User: The target is the Post-SET domain-containing protein.

Target sequence: MSDVVEFKSAFDAVRFALCYSSQQYGETMLAKRLRGESIGTGMGLVGLDGAGQAGEIRRHLWDLPELHLSVIVARAAPRDLPCSCGAACCSGRTPNLEWKAAIGWLTQASAAYCSGFSHFRVRRAIIERLFGVKCDLVEIAQDCDAHVNTVSKQNAAVRKWIEGDKKSGEAGVEGLAWSVIERRFSELGLAAGTNDCLTMVCFAHNNPPYSIHVIRASEAKKPAKAGFFVASIRPC

Starting binder: SSEEEELENEIEFLKELLELFSNIKVKDKEEKERWLERLRKVYEEKKGGKEVVFDFQNMPDELWDAYKAFKRKFRKRLKKKQ

Predicted complex (target, then binder):
Amino acid sequence: MSDVVEFKSAFDAVRFALCYSSQQYGETMLAKRLRGESIGTGMGLVGLDGAGQAGEIRRHLWDLPELHLSVIVARAAPRDLPCSCGAACCSGRTPNLEWKAAIGWLTQASAAYCSGFSHFRVRRAIIERLFGVKCDLVEIAQDCDAHVNTVSKQNAAVRKWIEGDKKSGEAGVEGLAWSVIERRFSELGLAAGTNDCLTMVCFAHNNPPYSIHVIRASEAKKPAKAGFFVASIRPC
Amino acid sequence: SSEEEELENEIEFLKELLELFSNIKVKDKEEKERWLERLRKVYEEKKGGKEVVFDFQNMPDELWDAYKAFKRKFRKRLKKKQ
């Protein structure tokens, strides 16, 4: 029960597990699930990647609904991995298929939040940007042959869905997803076991435009806000 | 004129894009070839001086990253000419 090193936060635990399995050949079961591919019978218990602690964390991620899993993977997984092929990858890096699958899933789901007709490539670029890809909205508009006003409106809608509204204190899907896994890992002793850990988020290298404020435990107001957004999916 | 220059830039853009895409492997080779044939027809019509609008959003997904990178490089080239 206490023979496993406790992580500083749920984010660190998830990041560790998602980085660790990046050394495996081929496509992981998480990536296949997020793309909707057939996995066969018994896949929930058999065929999960990773050994030891990384495998345990991945099993808990597997129990999440696709929306929560996708947001957590998009935030915590590295966007690329070291490439062992040598010849086909000029940079020595290859795209992380788990990250790309999470982005793909969120792109499909985001259609419900974009008014009027929207192209999935615009939505995908917005979502990639939200999770750390450096690209301004004018550049997205140029890349996707879209009007910048359209991109801006869709960006605002997707951002509100994922991140919520800091002015009103509204939690987004990401906040809810993290509160679920943070509680679960705290109960299991996988992540540092105080309520104060719910207020600290140490960002991985994938999240450069996302700011985290470390706040004191006496000022923390969690997790009542995190349970707020689960059910609301409406087109505008 | 600037209209003639814009047409020449569009023709050059399409020519270089077709060459780039011919070398990119995709899962559905038949879909890629059908899509490229439509793009090739647009290229020939532009060379003939016709105004043609083409929707690039329907390309096979494997081509999209290369398309974005190419457009960014091509835009930079045009800005340096000015």

All structures and binding outcomes here are computed, and none is measured. What does D61Y do in the binder's third helix?

Reply: Computed binding goes down sharply. D61 forms salt bridges with the target's R121 and R124, whereas the tyrosine variant cannot be placed reliably. A bulky, neutral ring is probably a poor substitute for a carboxylate between two arginines.

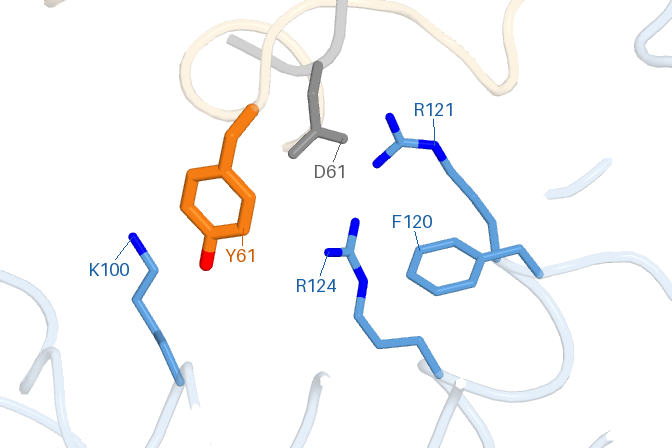
D61Y near target K100, F120, R121 and R124, with the old side chain gray, the new one orange and target residues blue. Only one of the repeated predictions is pictured each time, with dashes for its possible hydrogen bonds; only those that persist from model to model count as bonds in the text.

User: And D61R?

Reply: It is predicted to impair binding severely. The model finds no convincing arrangement, plausibly because a positive charge now faces the two target arginines that aspartate attracts.

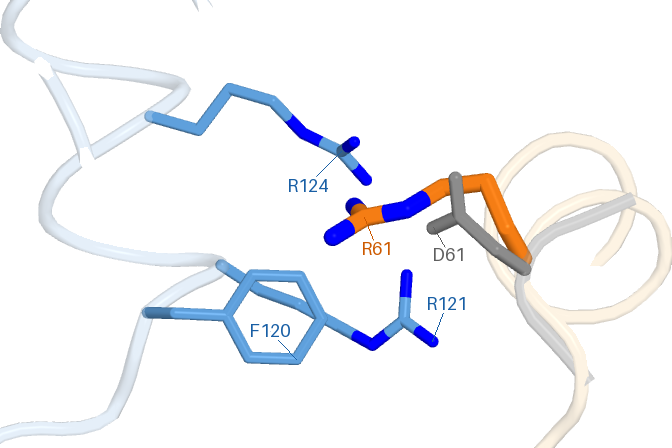
D61R overlaid on the earlier pose, beside target F120, R121 and R124.

User: What about R72A with R75T, further along that helix?

Reply: Predicted affinity falls. R72 pairs with the target's acidic E139 and D143, while R75 only grazes target Q142. The variant's placement is uncertain. Losing R72's salt bridges may matter, but neither mutation is tested alone.

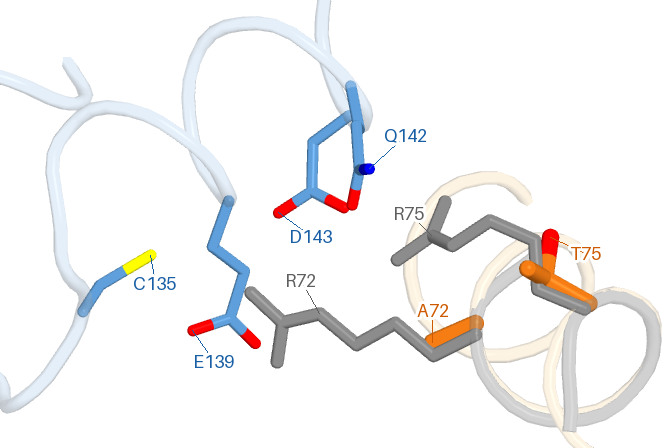
R72A and R75T overlaid on the earlier pose, near target C135, E139, Q142 and D143.

User: How do W64H, K71L, R72S and R75K fare, all in helix 3?

Reply: Computed binding drops steeply, with no dependable pose. W64 rests against target R121, D143 and C144. K71 hydrogen-bonds to the backbone of target Q142 and D143 and forms a salt bridge with D145. Leucine can do neither, and serine lacks R72's charge, so several losses could contribute.

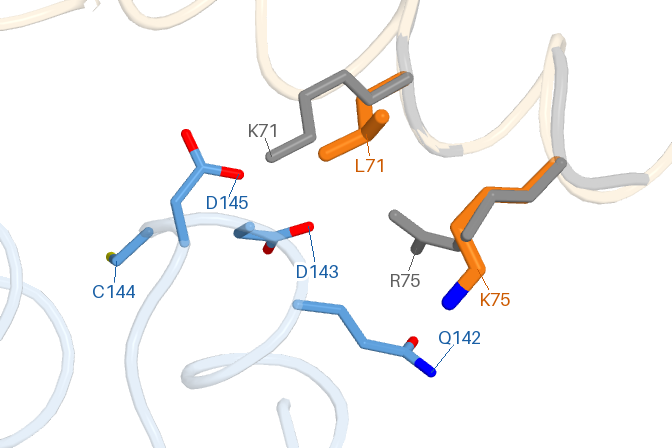
K71L and R75K overlaid on the earlier pose, near target Q142, D143, C144 and D145.

User: What happens with K68V and K71V in the same helix?

Reply: Predicted affinity falls a long way, and the docking becomes uncertain. K68 lies against target D143, and K71 makes its hydrogen bonds and salt bridge nearby. Short, uncharged valines likely suit this acidic patch poorly.

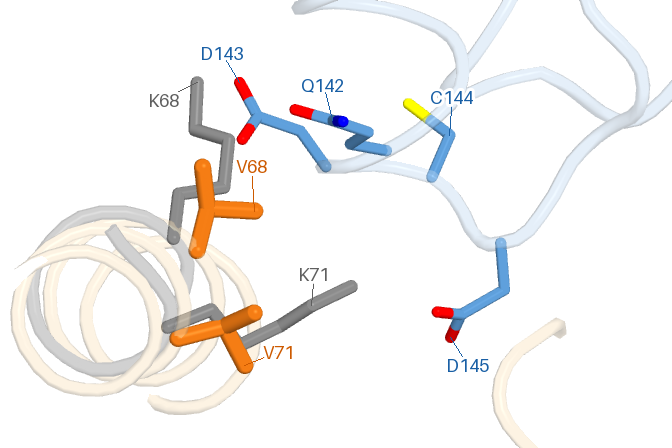
K71V and K68V overlaid on the earlier pose, near target Q142, D143, C144 and D145.

User: And a round with F56H, P60E, D65S and R72L?

Reply: These are predicted to impair binding greatly, leaving no trustworthy pose. In the loop before helix 3, F56 and P60 only brush target D145 and R121, respectively, while the helix's D65 has no lasting contact. R72's lost charge is a suspect, though the round cannot single it out.

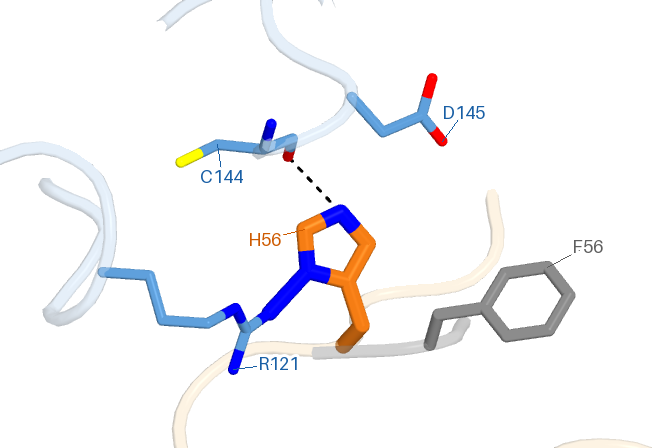
F56H near target R121, C144 and D145.

User: What do P60V and R72F do?

Reply: Computed binding goes down heavily, and the binder's position is unresolved. Phenylalanine cannot reproduce R72's salt bridges to target E139 and D143. Replacing proline could also loosen the binder's loop.

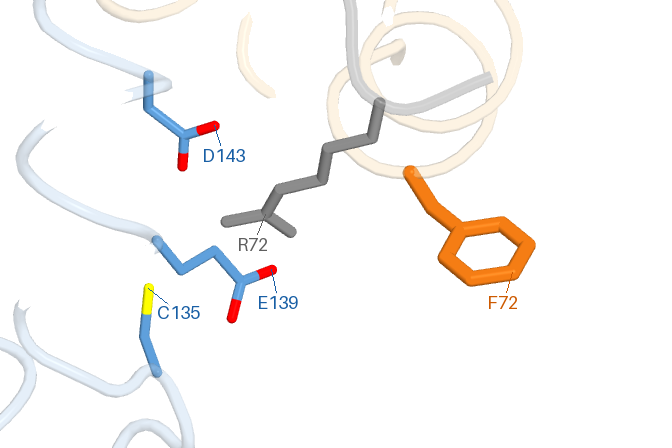
R72F overlaid on the earlier pose, near target C135, E139 and D143.

User: What about W64F, in helix 3?

Reply: Predicted affinity rises, making this the current lead. Phenylalanine keeps tryptophan's contacts with target R121, D143 and C144. The pose shifts, and the binder's D61, Y67 and K71 gain close contact with target F120, D145 and D143, respectively. The smaller ring may let the helix settle more snugly.

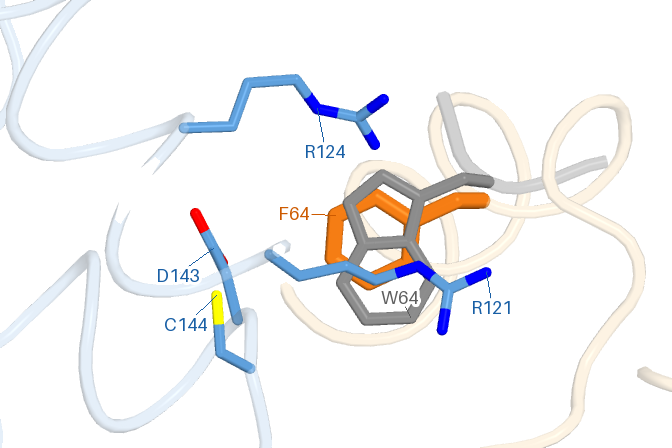
W64F among target R121, R124, D143 and C144.

User: How does R72E compare with the current lead?

Reply: Computed binding is far lower. R72 forms a salt bridge with target D143, whereas glutamate holds no steady contact and is probably repelled. The binder's R75 also loses its contact with target Q142.

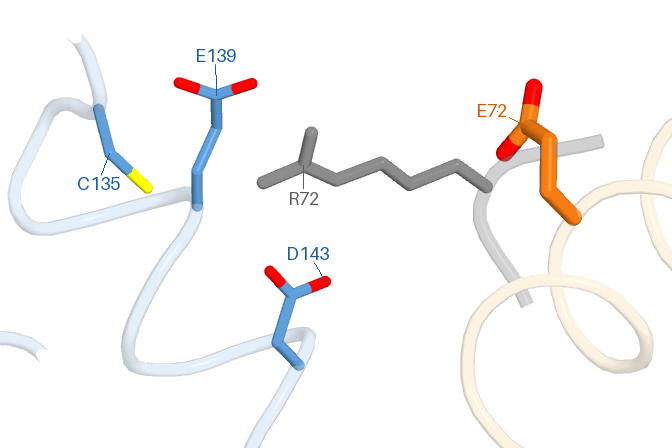
R72E near target C135, E139 and D143.

User: And E37K in helix 2, with D65E in helix 3?

Reply: The pair is predicted to impair binding. Neither original residue contacts the target consistently, nor does K37. E65 just reaches target R124, while the binder's D61 loses contact with target F120. These small differences do not show which mutation is responsible.

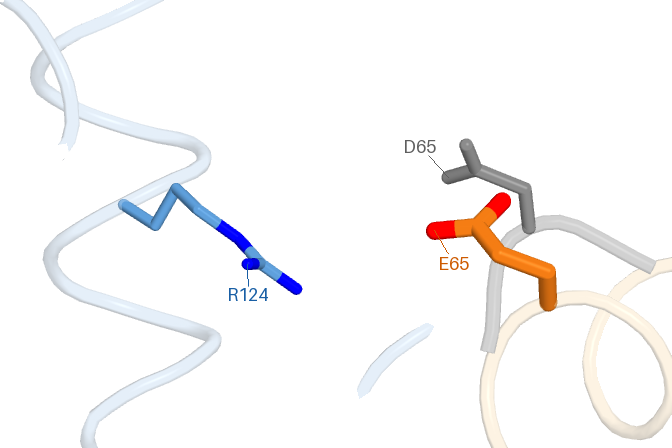
D65E near target R124.

User: What follows from D61N and Y67H, both in helix 3?

Reply: Predicted affinity falls sharply, with no reliable placement. Asparagine keeps D61's size but lacks the charge for salt bridges with target R121 and R124. Y67 lies against target D145 and hydrogen-bonds to it, which the shorter histidine may not manage. Either change could hurt.

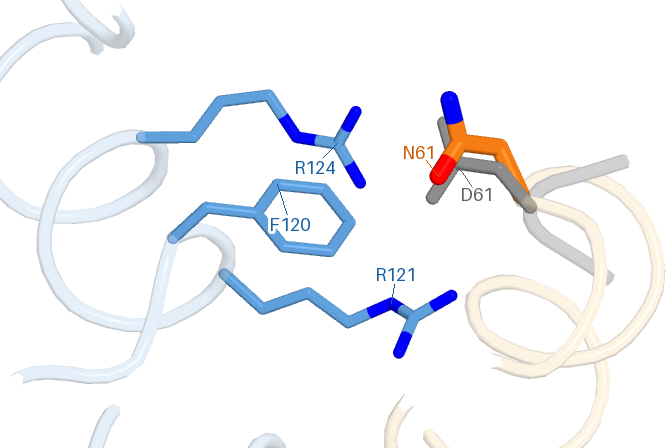
D61N overlaid on the earlier pose, beside target F120, R121 and R124.

User: What about F56Y in the loop, with F64E, Y67I and R75N in helix 3?

Reply: Computed binding plunges, and no clear pose emerges. F56 is peripheral, but F64E puts a negative charge where a ring meets target D143 and C144. Y67I removes the hydroxyl available to target D145, and R75N shortens a side chain resting on Q142. Their effects cannot be separated.

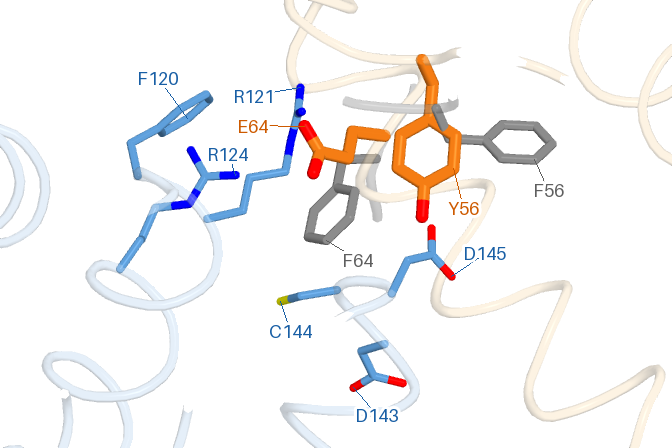
F64E and F56Y overlaid on the earlier pose, near target F120, R121, R124, D143, C144 and D145.

User: How about E3D and F21L in helix 1, V53E in a loop, and D65E?

Reply: Together they are predicted to improve binding, and all four enter the current lead. None of these positions steadily touches the target before or after. The pose shifts and the binder's Q57 loses a hydrogen bond to target H119, so the contacts do not explain the gain. D65E now appears in both a gain and a loss, leaving its own effect unknown.

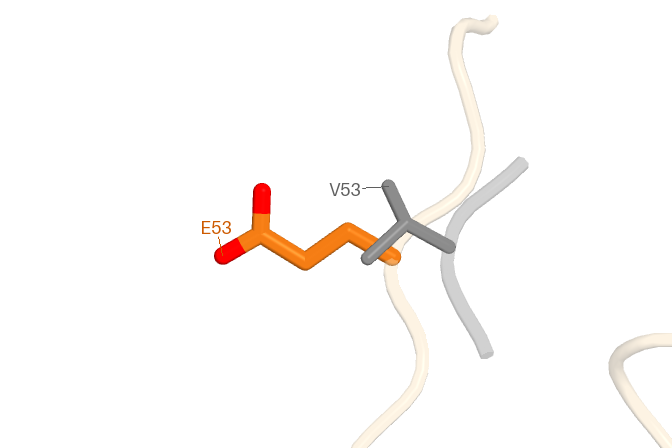
V53E, with no target residue close enough to be drawn.

User: What do P60A in the loop and F64Y, K68M and K71L in helix 3 do?

Reply: Predicted affinity falls steeply, and the model cannot settle on a pose. P60 only skims target R121. Tyrosine adds a hydroxyl where F64 fits against target R121, D143 and C144. Both lysines lose their charge beside target D143, and leucine cannot make K71's polar bonds. Any of these could contribute.

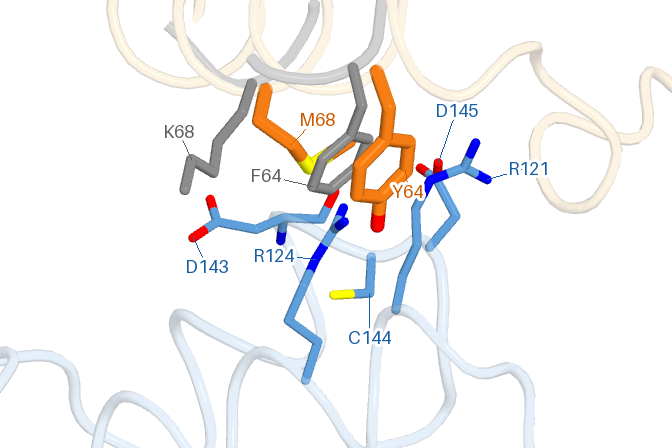
F64Y and K68M overlaid on the earlier pose, near target R121, R124, D143, C144 and D145.

User: And K25P in a loop, with R75I in helix 3?

Reply: Computed binding goes up, and both join the current lead. Position 25 has no stable target contact either way. R75 by now touches target Q142 and forms a salt bridge with D143, and isoleucine keeps only the Q142 contact. Nonpolar contact may suffice there, or proline may stiffen the loop, but neither mutation can take the credit alone.

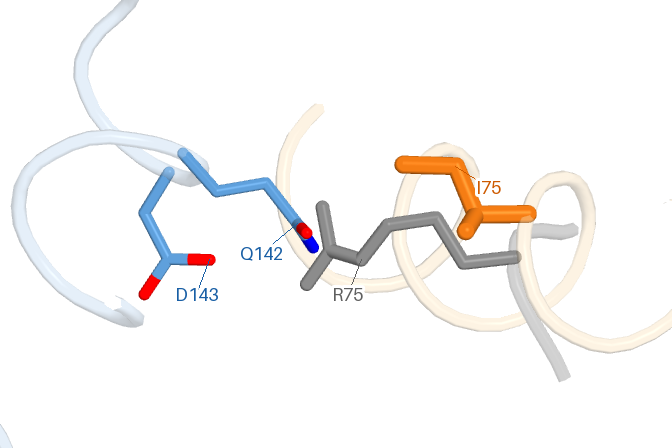
R75I beside target Q142 and D143.

User: What does R72Q do?

Reply: It is predicted to impair binding greatly, so the current lead stands. The variant has no dependable pose. Glutamine is polar but cannot replace R72's salt bridge with target D143, suggesting that the positive charge matters.

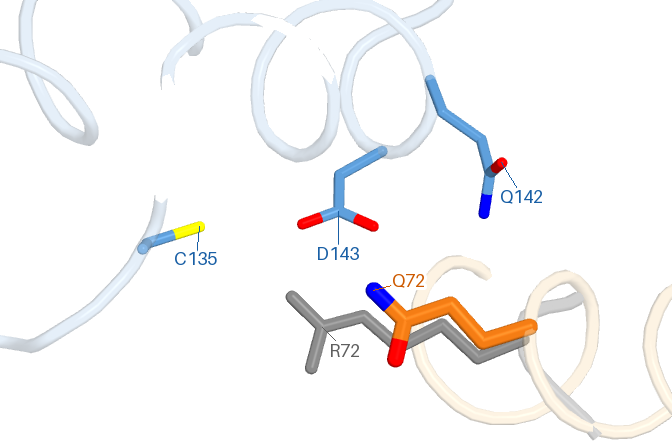
R72Q overlaid on the earlier pose, near target C135, Q142 and D143.

User: Which design is best overall, and what does this target want?

Reply: The best carries E3D, F21L, K25P, V53E, W64F, D65E and R75I. Its predicted binding is far better than the starting binder's, and its interface is modelled with confidence.

Final binder: SSDEEELENEIEFLKELLELLSNIPVKDKEEKERWLERLRKVYEEKKGGKEVEFDFQNMPDELFEAYKAFKRKFIKRLKKKQ

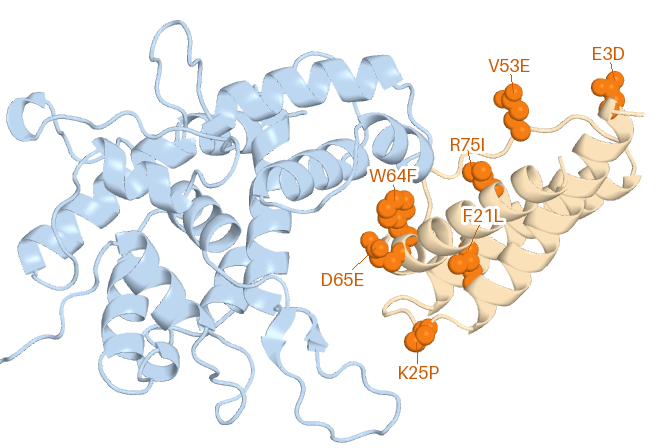
The final complex, with the target pale blue, the binder pale orange and side chains that differ from the start as orange spheres.

The predictions favor a helix that matches two oppositely charged patches. Binder position 61 wants an acid, here aspartate, facing target R121 and R124. Between the patches, phenylalanine at 64 does better than tryptophan against target R121, D143 and C144. Position 72 wants arginine for target D143.

K68, K71 and Y67 also meet the target's Q142 to D145 stretch. Long positive side chains at 68 and 71 and a hydrogen-bonding ring at 67 look worth keeping, though they change only in combinations. Isoleucine is accepted at 75, against target Q142. In the binder's loop, the unmutated Q57 and M59 hydrogen-bond to target R121 through backbone, and Q57 also bonds to H119, C144 and D145.

Above all, the predictions argue against removing or reversing the charges at 61 and 72. They also disfavor combinations that put nonpolar residues at 68 and 71 or polar ones at 64.